# Fitting a nanobody to an Acidovorax surface-adhesin protein E-like domain

A protein surface that mixes greasy side chains, charges and exposed backbone poses an awkward chemical problem: a binder must cover the nonpolar parts while replacing the water it strips from the polar ones. Here the target is a surface-adhesin protein E-like domain-containing protein from an unclassified Acidovorax, possibly just one domain of it, and the binder is a 118-residue nanobody.

Target sequence: MICAMLLCVAAASSAGAGEDLWFPLYGDPQETGVNLVEVKPEPVGLDQRVMLDLRVSRDRPRTSFQGQKYRSYYAKVVVHCPSQTAWYLSLSYYGLPLWKGEVVGREDYAEGKAPVLFKDVPGEPYKRMIAAACKVRG

Starting nanobody: QVQLVESGGGLVQPGGSLRLSCAASGFTFSRYFMNWYRQVPGQGLEWVTSILPDGDTKYADSVKGRFTVSRDNPKSTVSLQMNSLKPEDTGVYYCMAVRSPGDGYGHWGQGTQVTVSS

Co-folded model of the target and the binder:
């Protein structure tokens, strides 16, 4: 299972057990001063619904909707390919950038409650995430 | 044009009550997560409560059982009923609207002052 970002990793046409294939949708994994959005699509579920892992490292400290101070988070997301929408199912927050340290809080949402949008991040990572997820299934 | 306007603040004695209101315009209110934050002297900005589009609520431990948040989607308003007020509840209360947990910024109101003092 490999999306368009694997064109930058020329020999990795199949994922090995020890390799973590995160596809950057925005940002630079070597930088803590910018927003970084990455996905790890997995070939699970039906063609209409694709589960994926999403991780985000923020350019500066933020506060979540439920008051959790954080700098980065890891999330489980479901993508609905026919409607081109994506929804958070769970988020695990970290106090440090790049998912370092302990999880400092969690938020869970029922499917259809918390959309994935990234309106403050250039390059439309929301649309790229959905395209990557649904292209893998098609 | 997006606007959030808070009202209902004032001076109240300890143990008293206030009801804050936030009137929203310029966006599809029923799709937004609505939040109350407060600026407490000497403590910076503190999250107080959130209410999701479907009415589910979450509260900071410091206000749980005393504050109740509600929303009226047809009227595009969110309200905060504050009971059993304490001096440490003193601050500027802000309404904030955001579409998604992953968004970096939301829309903020101008704030309304709440002062709890005898």
């Amino acid at each position: 299972m490999i999306c368009a970002m694997l064109l930058c990793v020329a020999a990795a046409s199949s994922a090995g057990a020890g390799e973590d294939l995160w596809f950057p949708l925005y940002g630079d994994p070597q930088e803590t001063g910018v927003n970084l959005v990455e996905v790890k699509p997995e070939p699970v579920g039906l063609d209409q619904r694709v589960m994926l892992d999403l991780r985000v490292s923020r350019d500066r400290p933020r506060t979540s909707f439920q008051g959790q101070k954080y700098r980065s988070y890891y999330a489980k997301v479901v993508v609905h390919c026919p409607s081109q929408t994506a929804w958070y199912l769970s988020l695990s927050y970290y106090g440090l950038p790049l998912w370092k340290g302990e999880v400092v809080g969690r938020e869970d949402y029922a499917e259809g409650k918390a959309p994935v949008l990234f309106k403050d991040v250039p390059g439309e990572p929301y649309k790229r995430m959905i395209a990557a997820a649904c292209k893998v299934r098609g | 044009q997006v606007q959030l306007v808070e009202s209902g603040g004032g001076l109240v004695q300890p143990g008293g009550s206030l009801r804050l209101s936030c009137a929203a315009s310029g966006f599809t209110f029923s799709r937004y997560f609505m939040n109350w934050y407060r600026q407490v002297p000497g403590q910076g900005l503190e999250w107080v409560t959130s209410i999701l589009p479907d009415g589910d609520t979450k509260y900071a431990d410091s206000v749980k059982g005393r504050f109740t948040v509600s929303r009226d989607n047809p009227k595009s308003t969110v309200s905060l009923q504050m009971n059993s007020l304490k001096p440490e509840d003193t601050g500027v209360y802000y309404c904030m609207a955001v579409r998604s947990p992953g968004d970096g910024y939301g829309h903020w109101g101008q704030g309304t002052q709440v002062t709890v003092s005898s």

All structures and binding effects here are computed rather than measured. Numbering runs sequentially along each chain, not by an antibody scheme. Each step makes substitutions in the parent sequence, the best design so far. The first parent has no reliably predicted binding pose.

## Step 1: glycine 102 to phenylalanine

With phenylalanine at 102, predicted affinity decreases. This puts a large ring on a flexible position in CDR3, the third binding loop, but neither version docks convincingly, so contacts offer no explanation.

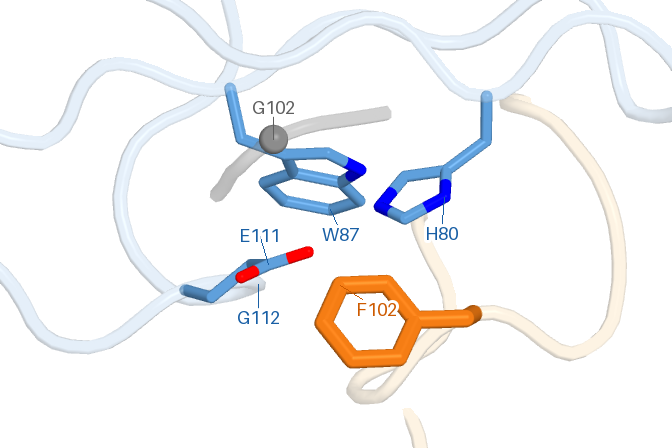
Glycine 102 to phenylalanine near target His80, Trp87 and Glu111, with the old side chain gray, the new one orange and target residues blue. The close-ups each come from a single predicted structure, whose polar contacts are dashed; a bond that most other predictions lack is treated as absent in the text.

## Step 2: phenylalanine 33 to glycine, arginine 99 to histidine, proline 101 to arginine

This variant is expected to lose affinity. It strips a ring from CDR1 and moves a positive charge along CDR3, and the pose remains uncertain.

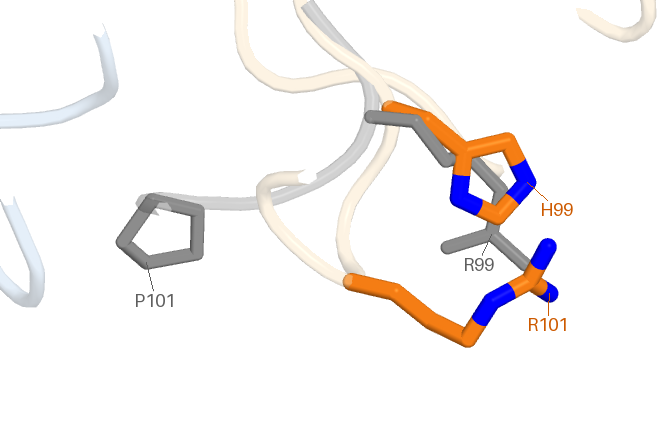
Proline 101 to arginine and arginine 99 to histidine, with no target residue close enough to draw.

## Step 3: leucine 52 to isoleucine, arginine 99 to leucine, glycine 102 to phenylalanine

According to the prediction, this variant binds worse than the parent. A greasier CDR3 and a reshaped side chain in CDR2 yield no dependable interface.

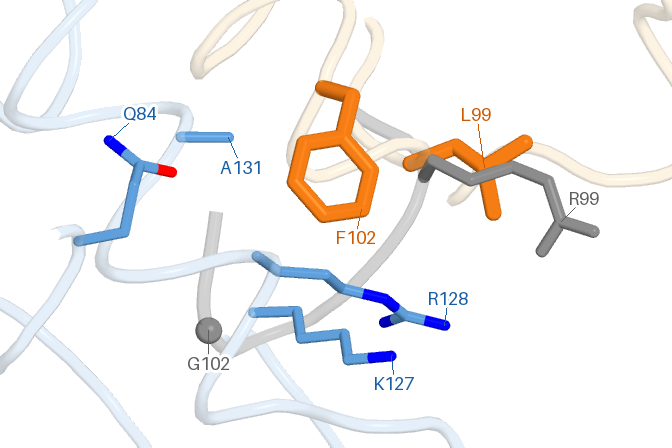
Glycine 102 to phenylalanine and arginine 99 to leucine, with target Gln84, Lys127 and Arg128.

## Step 4: phenylalanine 33 to leucine, serine 100 to methionine

In the model, this pair looks like a step backward. It removes a CDR1 ring and a CDR3 hydroxyl, with no trustworthy contacts to show which matters.

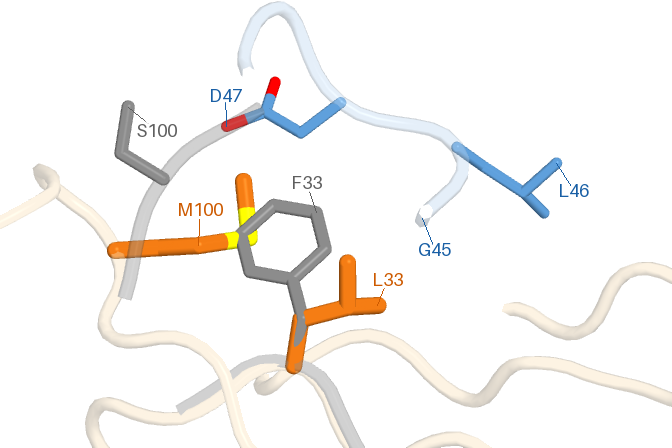
Phenylalanine 33 to leucine and serine 100 to methionine, with target Gly45, Leu46 and Asp47.

## Step 5: aspartate 54 to tyrosine

The Tyr54 variant engages the target less strongly than the parent, as modelled. Trading a CDR2 charge for a ring leaves the docking unresolved.

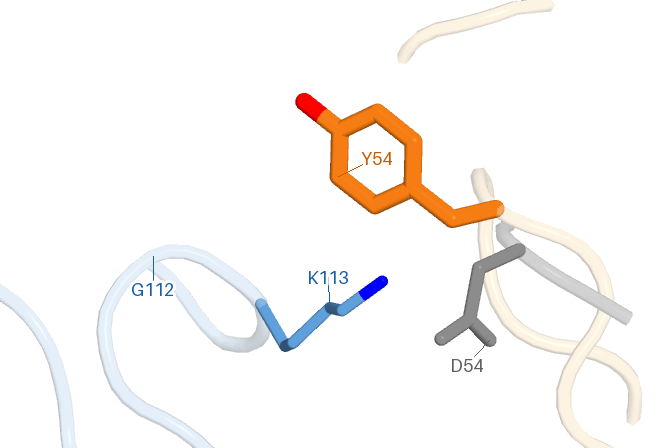
Aspartate 54 to tyrosine, with target Gly112 and Lys113.

## Step 6: aspartate 54 to arginine

If position 54 becomes arginine, the binder is predicted to bind worse. Reversing the charge does not settle the pose either.

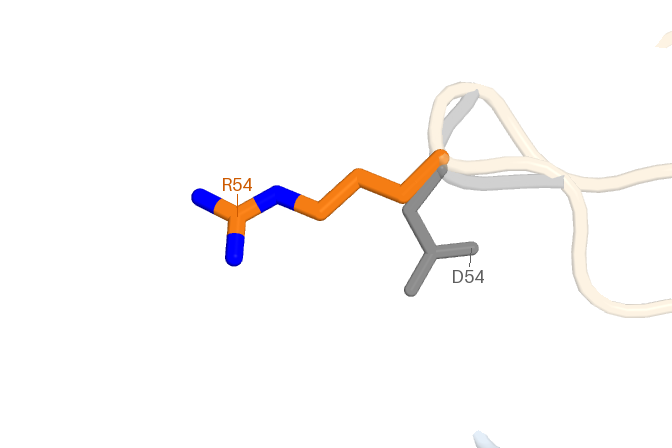
Aspartate 54 to arginine, with no target residue close enough to draw.

## Step 7: serine 100 to isoleucine

As a result of this substitution, computed affinity falls. CDR3 exchanges a small hydrogen-bonding group for branched hydrocarbon, still without a credible pose.

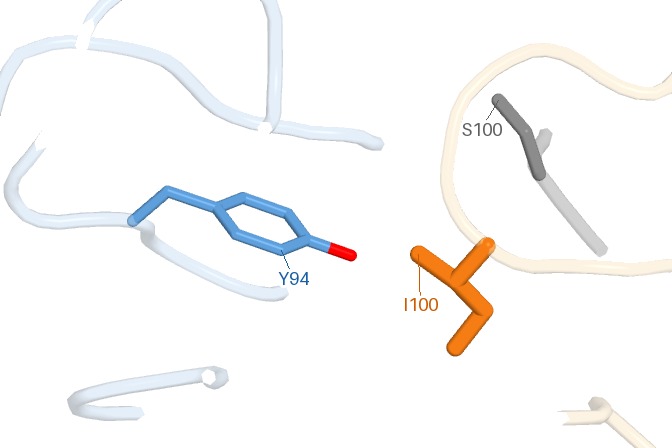
Serine 100 to isoleucine, with target Tyr94.

## Step 8: arginine 99 to valine

The Val99 variant is expected to lose affinity. CDR3 gives up a long, charged side chain, but the placement is too uncertain to say why that hurts.

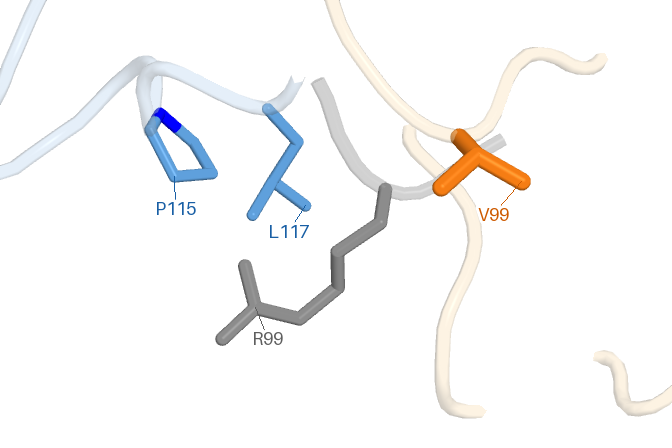
Arginine 99 to valine, with target Pro115 and Leu117.

## Step 9: asparagine 35 to serine, leucine 52 to tyrosine, lysine 58 to serine

The prediction has this variant binding worse than the parent. Its new hydroxyls in CDR1 and CDR2 find no reliable partners, and the starting sequence remains the parent.

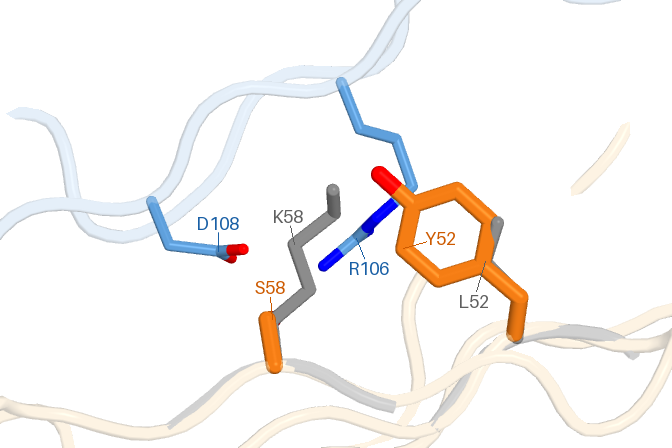
Leucine 52 to tyrosine and lysine 58 to serine, with target Arg106 and Asp108.

## Step 10: asparagine 35 to isoleucine, lysine 58 to arginine, glycine 102 to valine

In the model, this trio looks like an improvement, and it becomes the parent. A well-defined pose appears. Ile35 in CDR1 rests against target Phe65, while the binder's Arg58 in CDR2 only grazes target Gln66, Asp108 and Tyr109. Val102 nestles among target Tyr73, Tyr88, Leu91 and Tyr93, and its backbone hydrogen-bonds to Tyr70.

Compact hydrocarbon plausibly suits these largely aromatic surfaces, where the bulkier phenylalanine tried at 102 may not fit. The substitutions arrive together, however, so none can claim the gain.

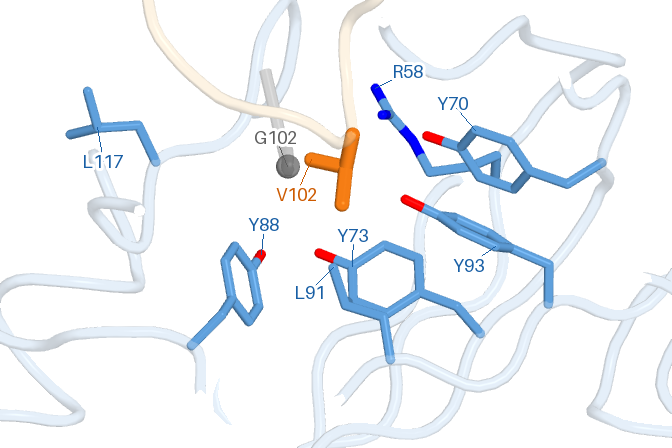
Glycine 102 to valine, with target Tyr70, Tyr73, Tyr88, Leu91 and Tyr93.

## Step 11: phenylalanine 33 to histidine, arginine 58 to lysine, valine 102 to threonine

This variant is predicted to engage the target far less strongly than the parent. The pose dissolves. In the parent, Phe33 covers target Phe65, Ala114 and Pro115, and Val102 sits in the tyrosine cluster. Making both more polar probably raises the cost of burying them, though the return to Lys58 may contribute.

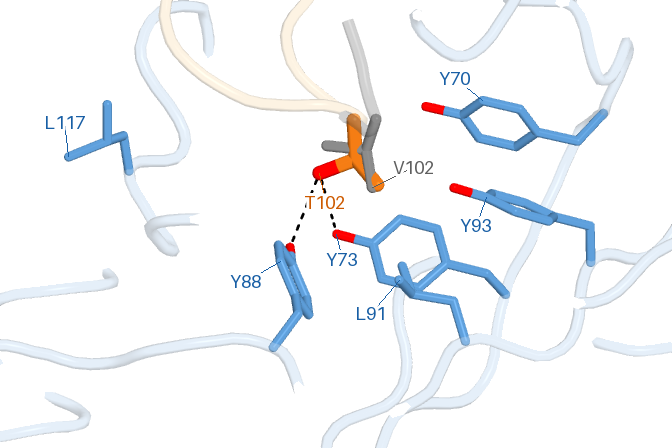
Valine 102 to threonine, with target Tyr70, Tyr73, Tyr88, Leu91 and Tyr93.

## Step 12: glycine 104 to aspartate

With aspartate at 104, the binder is expected to bind better, and the substitution is kept. Gly104 shares a backbone hydrogen bond with target Thr63; Asp104 gives that up and lies against target Lys119, without a salt bridge.

The more telling change is next door, where the binder's Asp103 gains hydrogen bonds to target Tyr88 and the backbone of Leu117, plus a main-chain pairing with Lys119. Replacing a flexible glycine seems to reseat CDR3, so the benefit may be largely indirect.

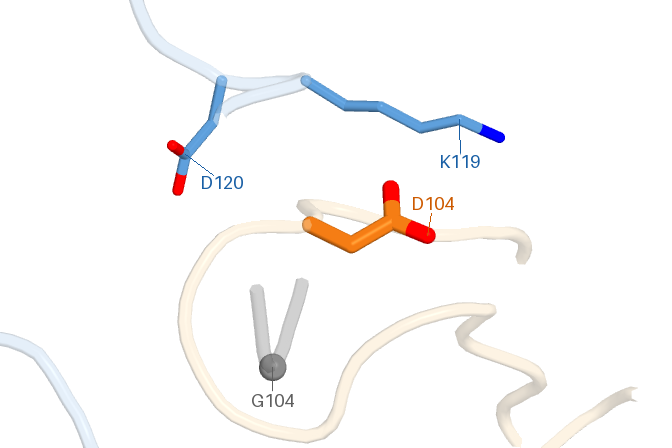
Glycine 104 to aspartate, with target Lys119 and Asp120.

## Step 13: aspartate 54 to glutamine, aspartate 103 to leucine

With these substitutions, predicted affinity drops sharply. No reliable pose survives. In the parent, Asp54 forms a salt bridge with target Lys113, and Asp103 hydrogen-bonds to Tyr88 and along the backbone from Leu117 to Asp120. Glutamine lacks the charge, and leucine's side chain cannot hydrogen-bond; either loss could be responsible.

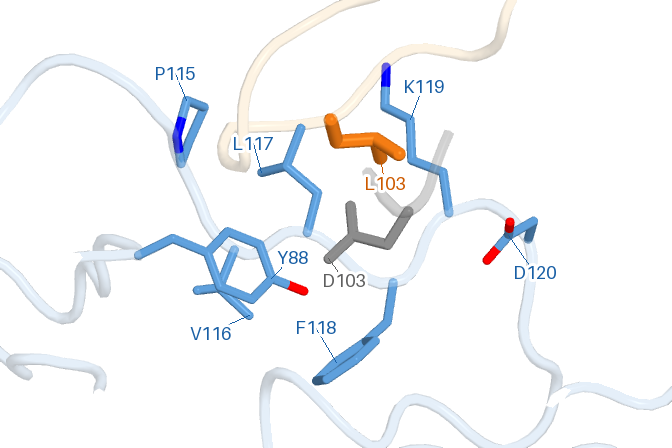
Aspartate 103 to leucine, laid onto the parent's pose, with target Tyr88 and Pro115 through Asp120.

## Step 14: serine 50 to histidine, serine 100 to methionine

This variant is expected to lose a great deal of affinity. Its docking is again uncertain. In the parent, Ser50 in CDR2 hydrogen-bonds to the backbone of target Phe65, and Ser100 to that of Pro115. Serine reaches the main chain only at close quarters, so larger replacements probably crowd these spots.

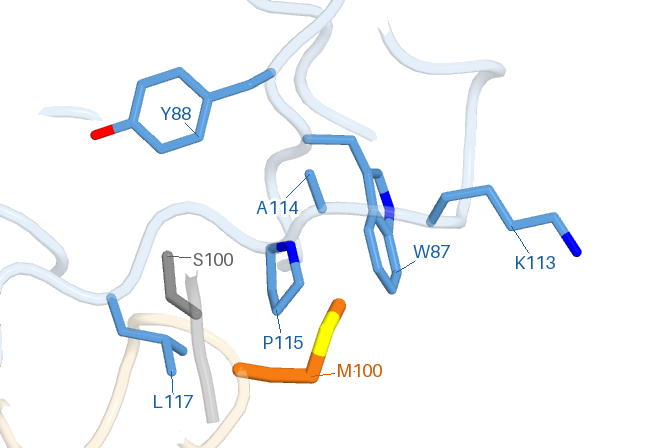
Serine 100 to methionine, laid onto the parent's pose, with target Tyr88, Ala114, Pro115 and Leu117.

## Step 15: arginine 58 to histidine, tyrosine 105 to aspartate

According to the prediction, this variant binds better than the parent, and both substitutions carry forward. Tyr105 in CDR3 merely leans on target Asp120. Asp105 keeps that contact and adds salt bridges to target Arg60 and Arg62, which plausibly outweigh the repulsion from Asp120. The binder's His58 retains the arginine's contact with target Gln66 but loses Phe65. The salt bridges are the likelier explanation, though neither substitution is tested alone.

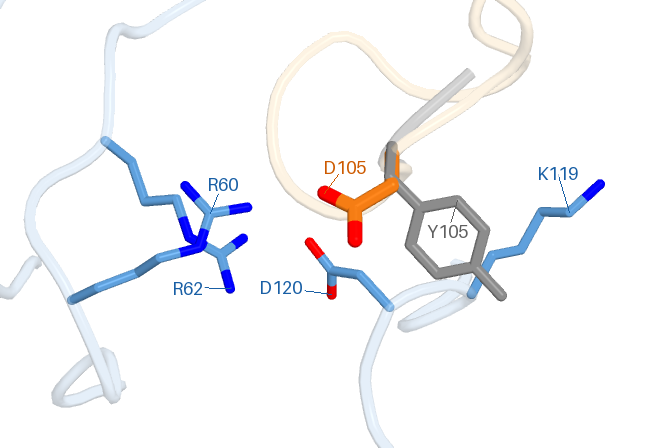
Tyrosine 105 to aspartate, with target Arg60, Arg62, Lys119 and Asp120.

## Step 16: valine 102 to aspartate, aspartate 105 to tyrosine

As modelled, this pair looks like a setback. Position 102 leaves target Tyr73 and Leu91, and its new carboxylate takes over the hydrogen bonds from Asp103 to target Tyr88 and the Leu117 backbone, as though the loop slips by one residue. Tyr105 forfeits the salt bridges to target Arg60 and Arg62. Asp104 picks up Arg62, but apparently that does not compensate.

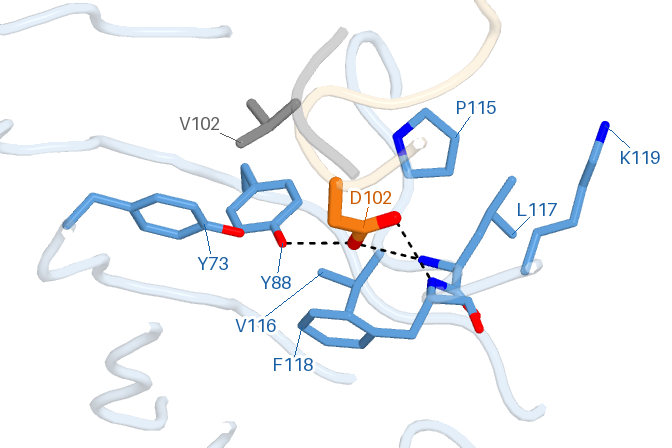
Valine 102 to aspartate, with target Tyr73, Tyr88, Leu117 and Phe118.

## Step 17: serine 50 to alanine, aspartate 103 to glutamine

This variant engages the target less strongly in the prediction. Ala50 still touches target Phe65 but has no hydroxyl for its backbone. Gln103 loses the aspartate's whole hydrogen-bond network and simply rests on target Lys119. Nearby, Pro101 gains target Tyr88 but stops packing against Phe65, and Val102 loses Leu91. Being polar seems insufficient at 103, although the loss of Ser50 clouds that reading.

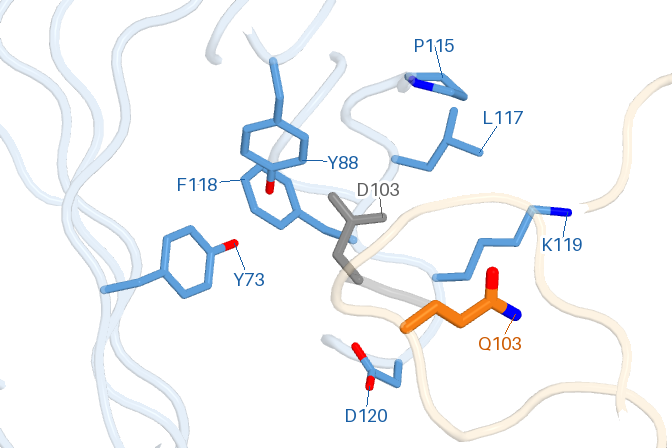
Aspartate 103 to glutamine, with target Tyr88, Leu117, Phe118 and Lys119.

## Step 18: proline 101 to glutamine

If Pro101 becomes glutamine, the binder is predicted to bind far worse. Proline contacts target Phe65, Tyr109 and Ala114, and its carbonyl pairs with the Phe65 backbone. Glutamine still touches both aromatics but loses Ala114 and the hydrogen bond, even as the Val102 backbone gains bonds to target Arg58 and Tyr70. The size of the drop suggests that proline's rigid ring also holds CDR3 in shape.

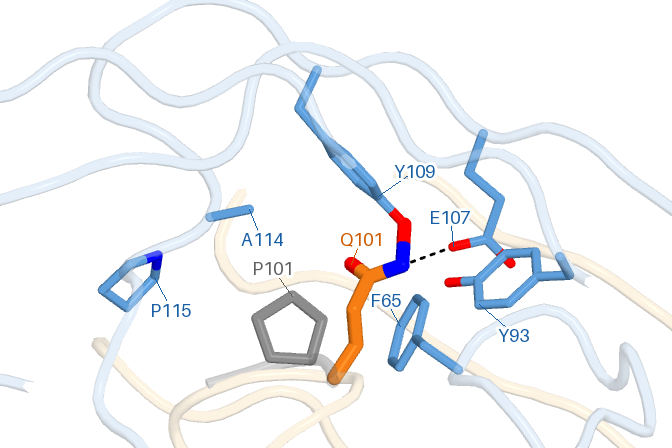
Proline 101 to glutamine, with target Phe65, Tyr109 and Ala114.

## The resulting design

The best design is the one from step 15, carrying Ile35, His58, Val102, Asp104 and Asp105. It is predicted to bind far better than the start, with a confidently modelled interface.

Final nanobody: QVQLVESGGGLVQPGGSLRLSCAASGFTFSRYFMIWYRQVPGQGLEWVTSILPDGDTHYADSVKGRFTVSRDNPKSTVSLQMNSLKPEDTGVYYCMAVRSPVDDDGHWGQGTQVTVSS

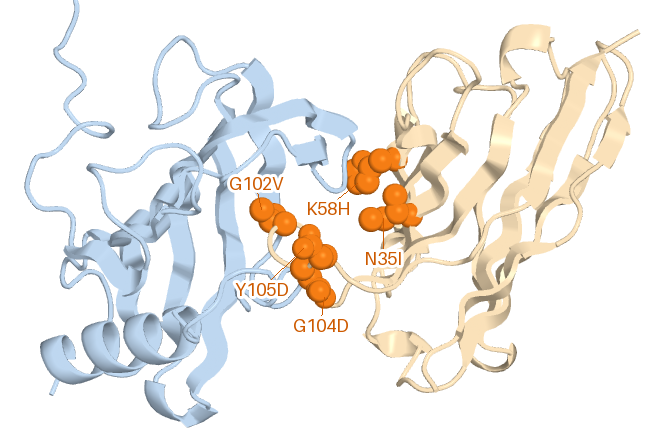
The final complex, with the target pale blue, the binder pale orange and side chains that differ from the start as orange spheres.

## What this target wants from a binder

The predictions favor a nonpolar collar around target Phe65, built from the binder's Phe33, Ile35, Leu52 and Pro101, with Ser50 and framework Trp47 hydrogen-bonding to the Phe65 backbone. In CDR3 they favor a small hydroxyl at 100 for the Pro115 backbone, proline at 101, and a compact hydrophobe at 102 against target Tyr73, Tyr88 and Leu91.

Aspartates supply much of the rest: 103 for target Tyr88 and the backbone around Leu117, 104 beside Lys119, 105 for Arg60 and Arg62, and 54 and 56 for Lys113.

The models argue against bulk at 50 and 100, polar groups at 33 and 102, and giving up the carboxylates at 54, 103 or 105, though much of that evidence comes from combined substitutions. The clearest single warning is against exchanging Pro101 for a flexible, polar side chain.